Mutating a nanobody against Mesonia GreAB

The starting design is a 114-residue nanobody modelled against transcription elongation factor GreAB from Mesonia, possibly a single domain of that protein. None of these nanobodies has been made or assayed; all structures and outcomes are computed.

Target sequence: MKYGSHIIEKKEYVYMKRLLNISGYDHTLAHKMALEKLALKLEDSIIVDEEEMPADIVRLNSKLIIKSISNSSTMPLQIVIPMEEDLRNQKLSVLSPLPVALIGYSEGDIVALAFTNETTASYVIQKVKQDIEAHKIDIPI

Starting nanobody: QVQLVESGGGLVQAEGSLRLSCLVSGDIFSVALLGWYRQAPGKQREFVARIVGEDDTKYADSVRGRFTISKDNSKKTLYLQMGSLQPEDTAVYYCRLRYRGDYWGQGTQVTVSS

In silico complex, binder last:
Amino acid sequence: MKYGSHIIEKKEYVYMKRLLNISGYDHTLAHKMALEKLALKLEDSIIVDEEEMPADIVRLNSKLIIKSISNSSTMPLQIVIPMEEDLRNQKLSVLSPLPVALIGYSEGDIVALAFTNETTASYVIQKVKQDIEAHKIDIPI
Amino acid sequence: QVQLVESGGGLVQAEGSLRLSCLVSGDIFSVALLGWYRQAPGKQREFVARIVGEDDTKYADSVRGRFTISKDNSKKTLYLQMGSLQPEDTAVYYCRLRYRGDYWGQGTQVTVSS
């Protein structure tokens, strides 16, 4: 972990906390597990102002390339708010298991994702690209 | 224990220069989020500059082009080189460190006379 902790921007922290509050009635096991993991991550994170955010942190609207450690395959994806989910264009909801595992980590970090069947996968975050215009837009509170 | 000690403040004429230093105790210096903030009389504390890692820098618009943030990991020292100083730069300047915790120095006074 490059910065010694997960790092989350203050407005994004507030937004994700509110998502957890309104999404607690989800009926699927996978969604419930992802919500619980996100809640734990938010509790264990350093909350910073926008000016303090490192450029290589995975955050809302980040575009990234990850590499599977086991088979060396790479996957591009973008982390988005739930309303913008579009799997055909690799836009994954921040409430999905893989985005929840990635949020707050940095370029070069190794991230483990545990599945419901107790198997795990590990990924290297190869590239993080931020959308500057998206970070200027207020996140719904 | 993490301690931050600022130095290098003082009185300077407009268009002058100063270099602030912040000495940091502890092994986390090279990986921590490091920055400078300032507080003018009667105003809220405001962001000046920050550095992450070796070369990820960001500046407030009011100081961009005049101030330069840098660090020396071997000396565990954060720097702020302030050039083209103006009376509105008069403030107490604070260094800040973020790493699992949030740490502030005691501040150093910078006064710019016209």

Numbering runs sequentially along each chain and follows no antibody scheme. The nanobody sits against an acidic stretch of the target. In CDR3, Arg96 and Arg98 form salt bridges with target Glu52, while Arg100 pairs with target Asp44. Framework Phe47 and CDR2 Lys58 lie against target Glu51, and CDR2 Arg50 hydrogen-bonds to the backbone of target Glu51 and Met53. Nearby, binder Val52 meets target Tyr3 and Pro54, and binder Leu33 touches target Ile7. Every mutation below is in the binder and is judged against the best design so far.

1. Problem: What does I28T/Y99S, in CDR1 and CDR3, do to the starting design? Solution: The pair is predicted to be beneficial and is kept. Binder position 28 has no lasting target contact before or after. Binder Tyr99 rests against target Gly4, whereas Ser99 only grazes target Ile46. The contacts do not explain the gain, and neither mutation can be credited alone.

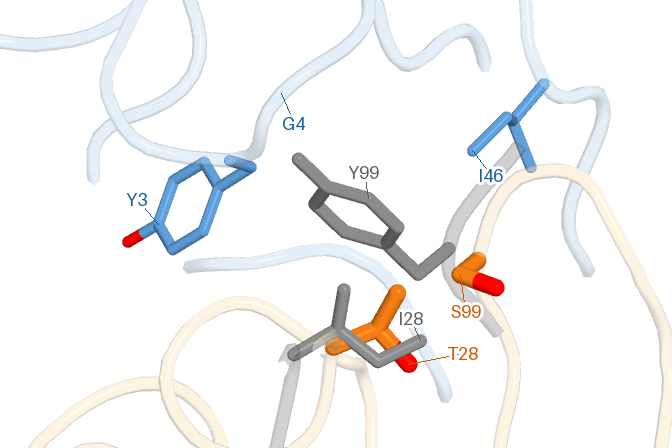
I28T/Y99S with target Tyr3, Gly4 and Ile46, showing old side chains in gray, new ones in orange and target residues in blue. The close-ups each come from a single predicted structure, whose polar contacts are dashed; some don't hold up in repeat predictions, and the text doesn't count them.

2. Problem: How does R98K/S99F in CDR3 fare? Solution: It is predicted to be strongly deleterious and is dropped. Binder Arg98 hydrogen-bonds to the backbone of target Ile47 and pairs with target Glu52, while Ser99 hardly engages the target. The mutant cannot be placed reliably. Lysine keeps the charge but lacks arginine's broad hydrogen-bonding group, which may matter, although the bulky phenylalanine could also be responsible.

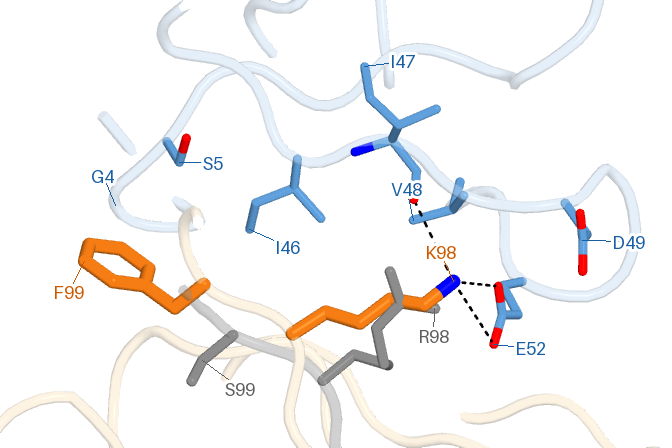
R98K/S99F with target residues including Ile46, Ile47 and Glu52.

3. Problem: What follows from K58N in CDR2? Solution: The mutation is predicted to be deleterious, so lysine stays. Binder Lys58 lies along target Glu51, and Asn58 trades that packing for a hydrogen bond to the same residue's backbone. Elsewhere, binder Leu33 moves from target Ile7 to Glu52, and binder Arg98 loses its packing against that glutamate. The new bond apparently does not make up for the longer, charged side chain.

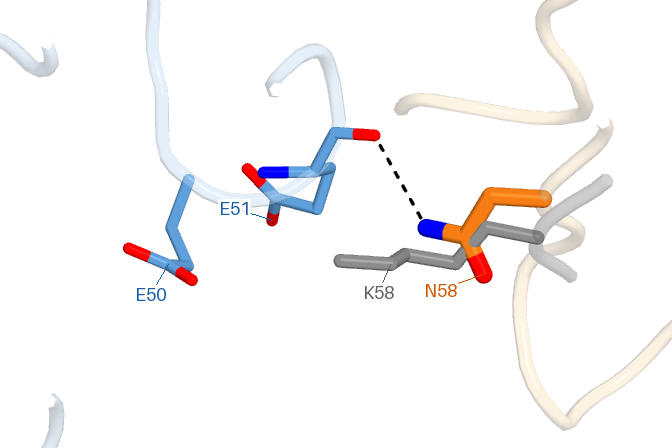
K58N beside target Glu50 and Glu51.

4. Problem: What is the effect of D56S in CDR2? Solution: It is predicted to be beneficial and is carried forward. Binder Asp56 bonds to the backbone of target Ala55, whereas Ser56 sits against target Tyr3. The pose shifts: binder Tyr37 and Arg50 gain hydrogen bonds to target Glu52, binder Leu33 leaves target Ile7 for Glu52, and binder Val52 parts from target Pro54. Removing a negative charge near an acidic surface may favor this seating.

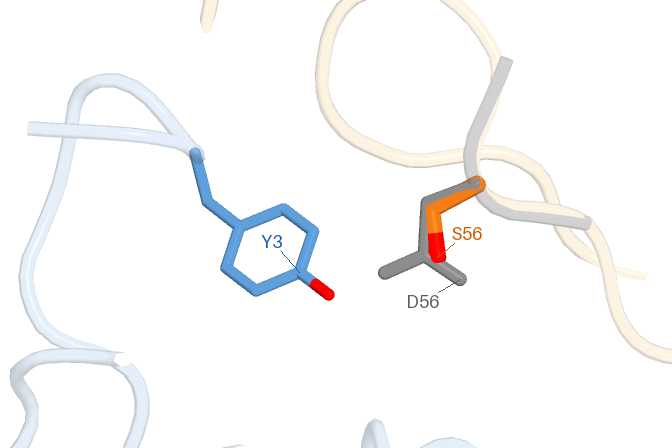
D56S with target Tyr3, the old binder superimposed on the new pose.

5. Problem: What happens with L33V/S56N, spanning CDR1 and CDR2? Solution: This combination is predicted to be beneficial and becomes the best design so far. Binder Val33 contacts target Val48, where leucine contacts target Glu52. Binder Asn56 keeps serine's contact with target Tyr3 and adds a hydrogen bond to it, and binder Val52 regains target Pro54. Either the nonpolar pairing or the added bond could account for the gain.

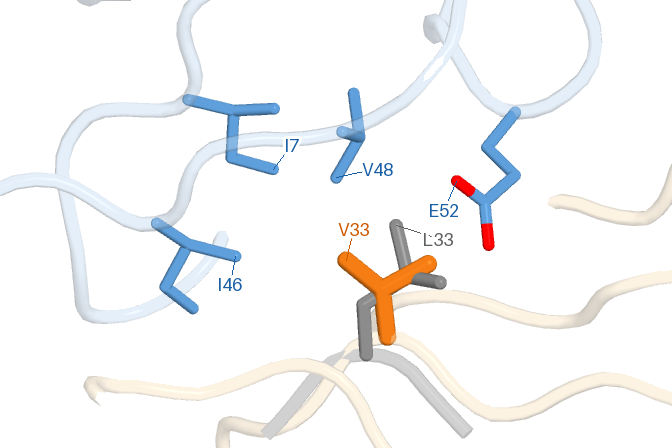
L33V with target Ile7, Ile46, Val48 and Glu52.

6. Problem: How does the design respond to R98I in CDR3? Solution: The change is predicted to be strongly deleterious and is discarded. Binder Arg98 now bonds to the backbone of target Ile47, lies against target Val48 and forms salt bridges with target Asp49 and Glu52. With isoleucine, no dependable pose emerges, plausibly because a hydrocarbon side chain can supply none of those polar interactions.

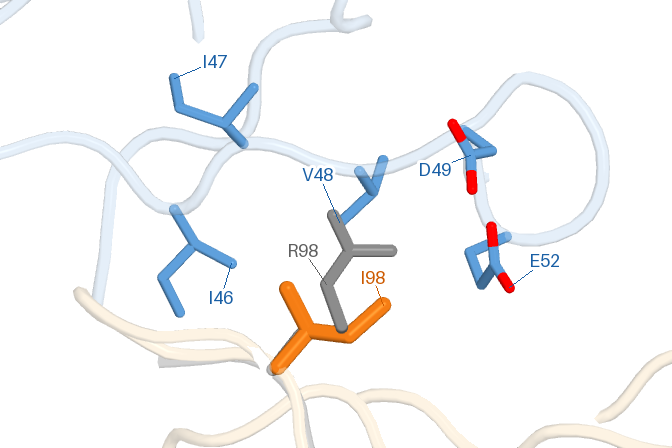
R98I with target Ile47, Val48, Asp49 and Glu52.

7. Problem: Where does R98N/R100H, also in CDR3, lead? Solution: It is predicted to be deleterious, and both arginines remain. Binder Asn98 preserves the backbone bond to target Ile47 but gives up the salt bridges to target Asp49 and Glu52. Binder His100 still touches target Asp44, without arginine's salt bridge or its bond to the backbone of target Glu43. Lost charge pairing is the likely cost, while the surviving backbone bond may help hold the pose.

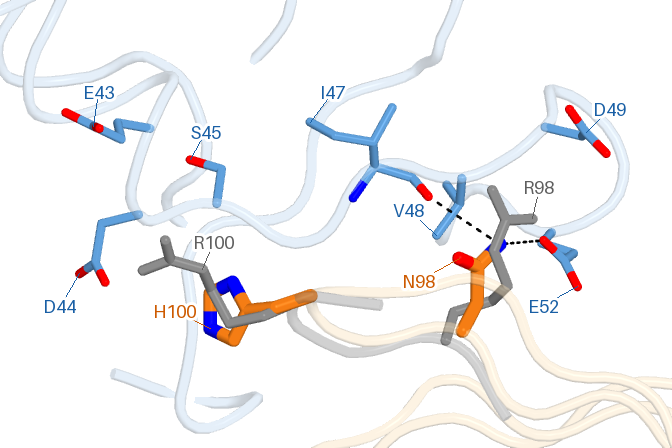
R98N/R100H with target Glu43, Asp44, Ile47, Asp49 and Glu52.

8. Problem: What does V52D do in CDR2? Solution: Aspartate here is predicted to be strongly deleterious and is not adopted. Binder Val52 nestles against the rings of target Tyr3 and Pro54, whereas the mutant's placement is uncertain. A carboxylate is costly to strip of water, so it probably suits this nonpolar patch poorly, especially with target acids nearby.

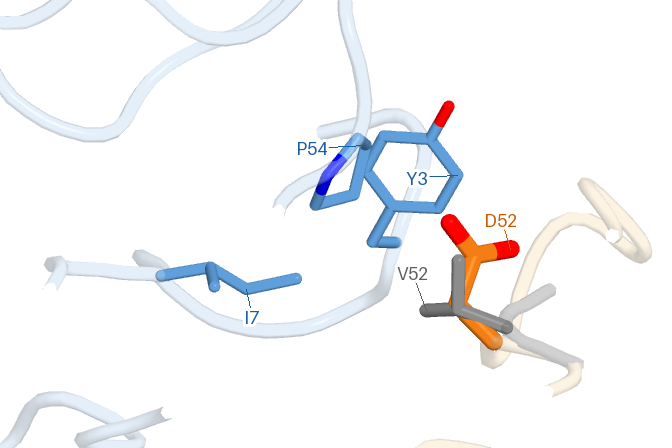
V52D with target Tyr3, Ile7 and Pro54, the variant superimposed on the earlier design's pose.

9. Problem: What comes of V31F/S99D, in CDR1 and CDR3? Solution: Together they are predicted to be strongly deleterious, and neither is kept. Binder Val31 only brushes target Tyr3, Gly4 and Ile46, while Phe31 presses against that glycine. Binder Asp99, like serine, skims target Ile46 and Ile47. These contacts do not explain so large a loss; aromatic bulk or added negative charge may contribute.

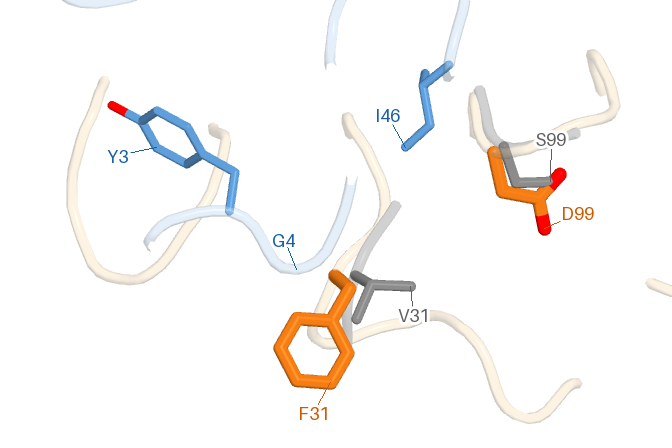
V31F/S99D with target Tyr3, Gly4 and Ile46.

10. Problem: How does R96L/R100L in CDR3 turn out? Solution: The pair is predicted to be strongly deleterious and is set aside. Binder Arg96 forms salt bridges with target Asp49 and Glu52, and binder Arg100 with target Asp44. The leucine version finds no trustworthy placement. The loss of charge complementarity is a likely cause, though the share of each position is unknown.

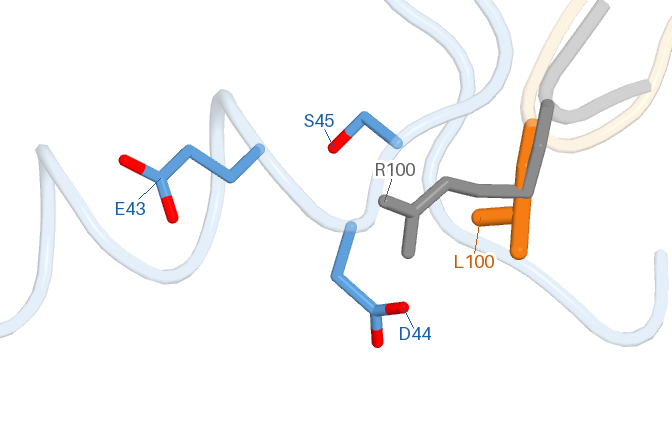
R100L with target Glu43, Asp44 and Ser45.

11. Problem: What about V31P in CDR1? Solution: Proline is predicted to be beneficial and joins the best design so far. Where binder Val31 makes only glancing contacts, Pro31 settles against target Gly4 and Ser5. Its compact ring may fit closely against these small residues, and its restricted backbone may also steady the loop.

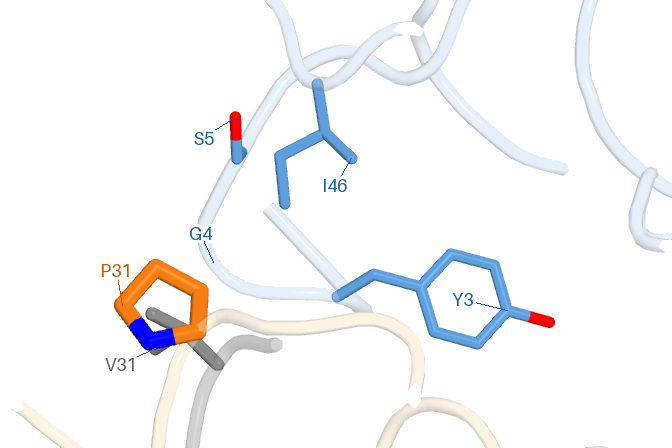
V31P with target Tyr3, Gly4, Ser5 and Ile46.

12. Problem: What results from P31A/K58R, in CDR1 and CDR2? Solution: It is predicted to be deleterious, so proline and lysine stay. Binder Ala31 loses proline's fit against target Gly4 and Ser5. Binder Arg58 keeps lysine's contacts with target Glu51 and adds a backbone bond to target Glu50, while binder Asn56 loses its packing against target Tyr3. Lost packing may outweigh the extra bond, but arginine is not tested alone.

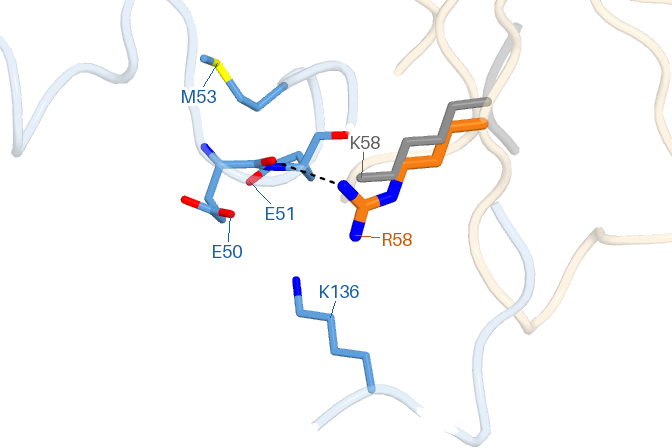
K58R with target Glu50, Glu51, Met53 and Lys136.

13. Problem: How does A32I/V33I in CDR1 compare? Solution: This pair is predicted to be deleterious and is left behind. Binder Ile32 leans on target Ile46, which alanine scarcely reaches, and binder Ile33 touches target Glu52 as well as Val48. However, binder Pro31 loses target Gly4 and Ser5, and binder Tyr37 loses its bond to target Glu52. The extra bulk seems to gain local contact at the expense of its neighbors.

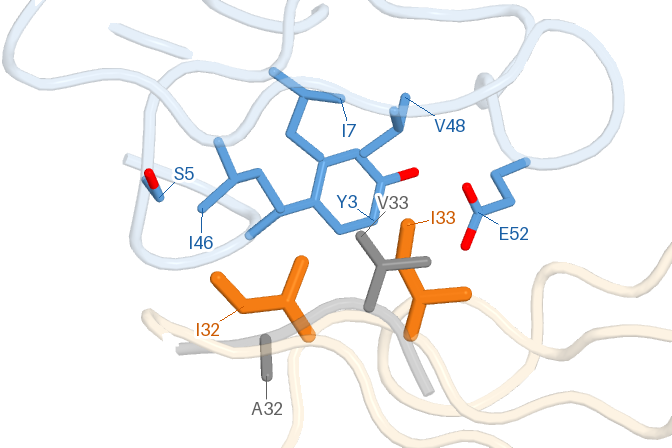
A32I/V33I with target residues including Ser5, Ile46, Val48 and Glu52.

14. Problem: What is the effect of K58Q in CDR2? Solution: Glutamine is predicted to be strongly deleterious, so lysine is retained. Binder Lys58 lies along target Glu51 and bonds to its backbone, whereas Gln58 only grazes target Glu51 and Glu52. Binder Val33, Tyr37 and Phe47 also lose their respective contacts with target Val48, Glu52 and Glu51. Together with K58N, this suggests that a neutral amide cannot replace the positive charge.

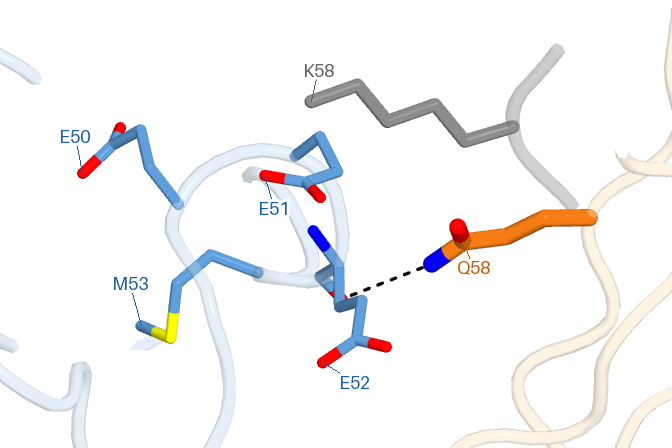
K58Q with target Glu50, Glu51, Glu52 and Met53.

15. Problem: What does N56M bring to CDR2? Solution: It is predicted to be deleterious, and asparagine stays. Binder Met56 stretches across target Lys2 and Tyr3 but lacks asparagine's hydrogen bond to the tyrosine. Given the earlier preference for serine over aspartate, this position appears to suit a small, uncharged, polar side chain.

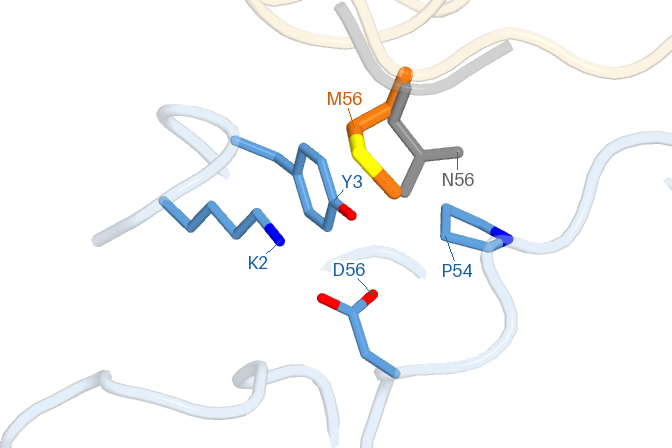
N56M with target Lys2, Tyr3, Pro54 and Asp56.

The best design overall comes from trial 11 and carries I28T/V31P/L33V/D56N/Y99S. It is predicted to be far better than the start, and its interface is modelled with confidence.

Final nanobody: QVQLVESGGGLVQAEGSLRLSCLVSGDTFSPAVLGWYRQAPGKQREFVARIVGEDNTKYADSVRGRFTISKDNSKKTLYLQMGSLQPEDTAVYYCRLRSRGDYWGQGTQVTVSS

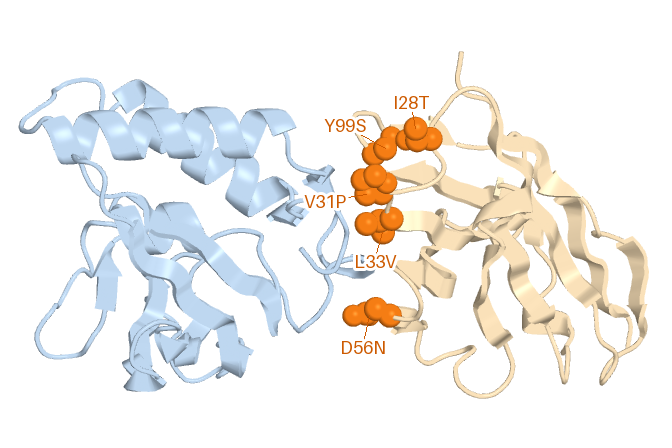
The whole final complex, with the target pale blue, the binder pale orange and side chains that differ from the start as orange spheres.

Against this target, the predictions favor positive side chains facing the acidic stretch. Binder Arg96 and Arg98 pair with target Asp49 and Glu52, binder Arg100 with target Asp44, and binder Lys58 lies along target Glu51 together with framework Phe47. Hydrogen bonds accompany these charges: binder Arg50, Lys58 and Arg98 reach the target backbone, and binder Tyr37 reaches target Glu52.

Around that center, the predictions favor compact side chains: binder Pro31 against target Gly4 and Ser5, binder Val33 against target Val48, binder Val52 against target Tyr3 and Pro54, and a small, neutral, polar residue such as binder Asn56 beside target Tyr3. They disfavor aspartate at binder positions 52 and 56, neutral amides at 58, stripping CDR3 of its arginines and, on the evidence of paired mutations only, extra bulk at binder positions 31 to 33.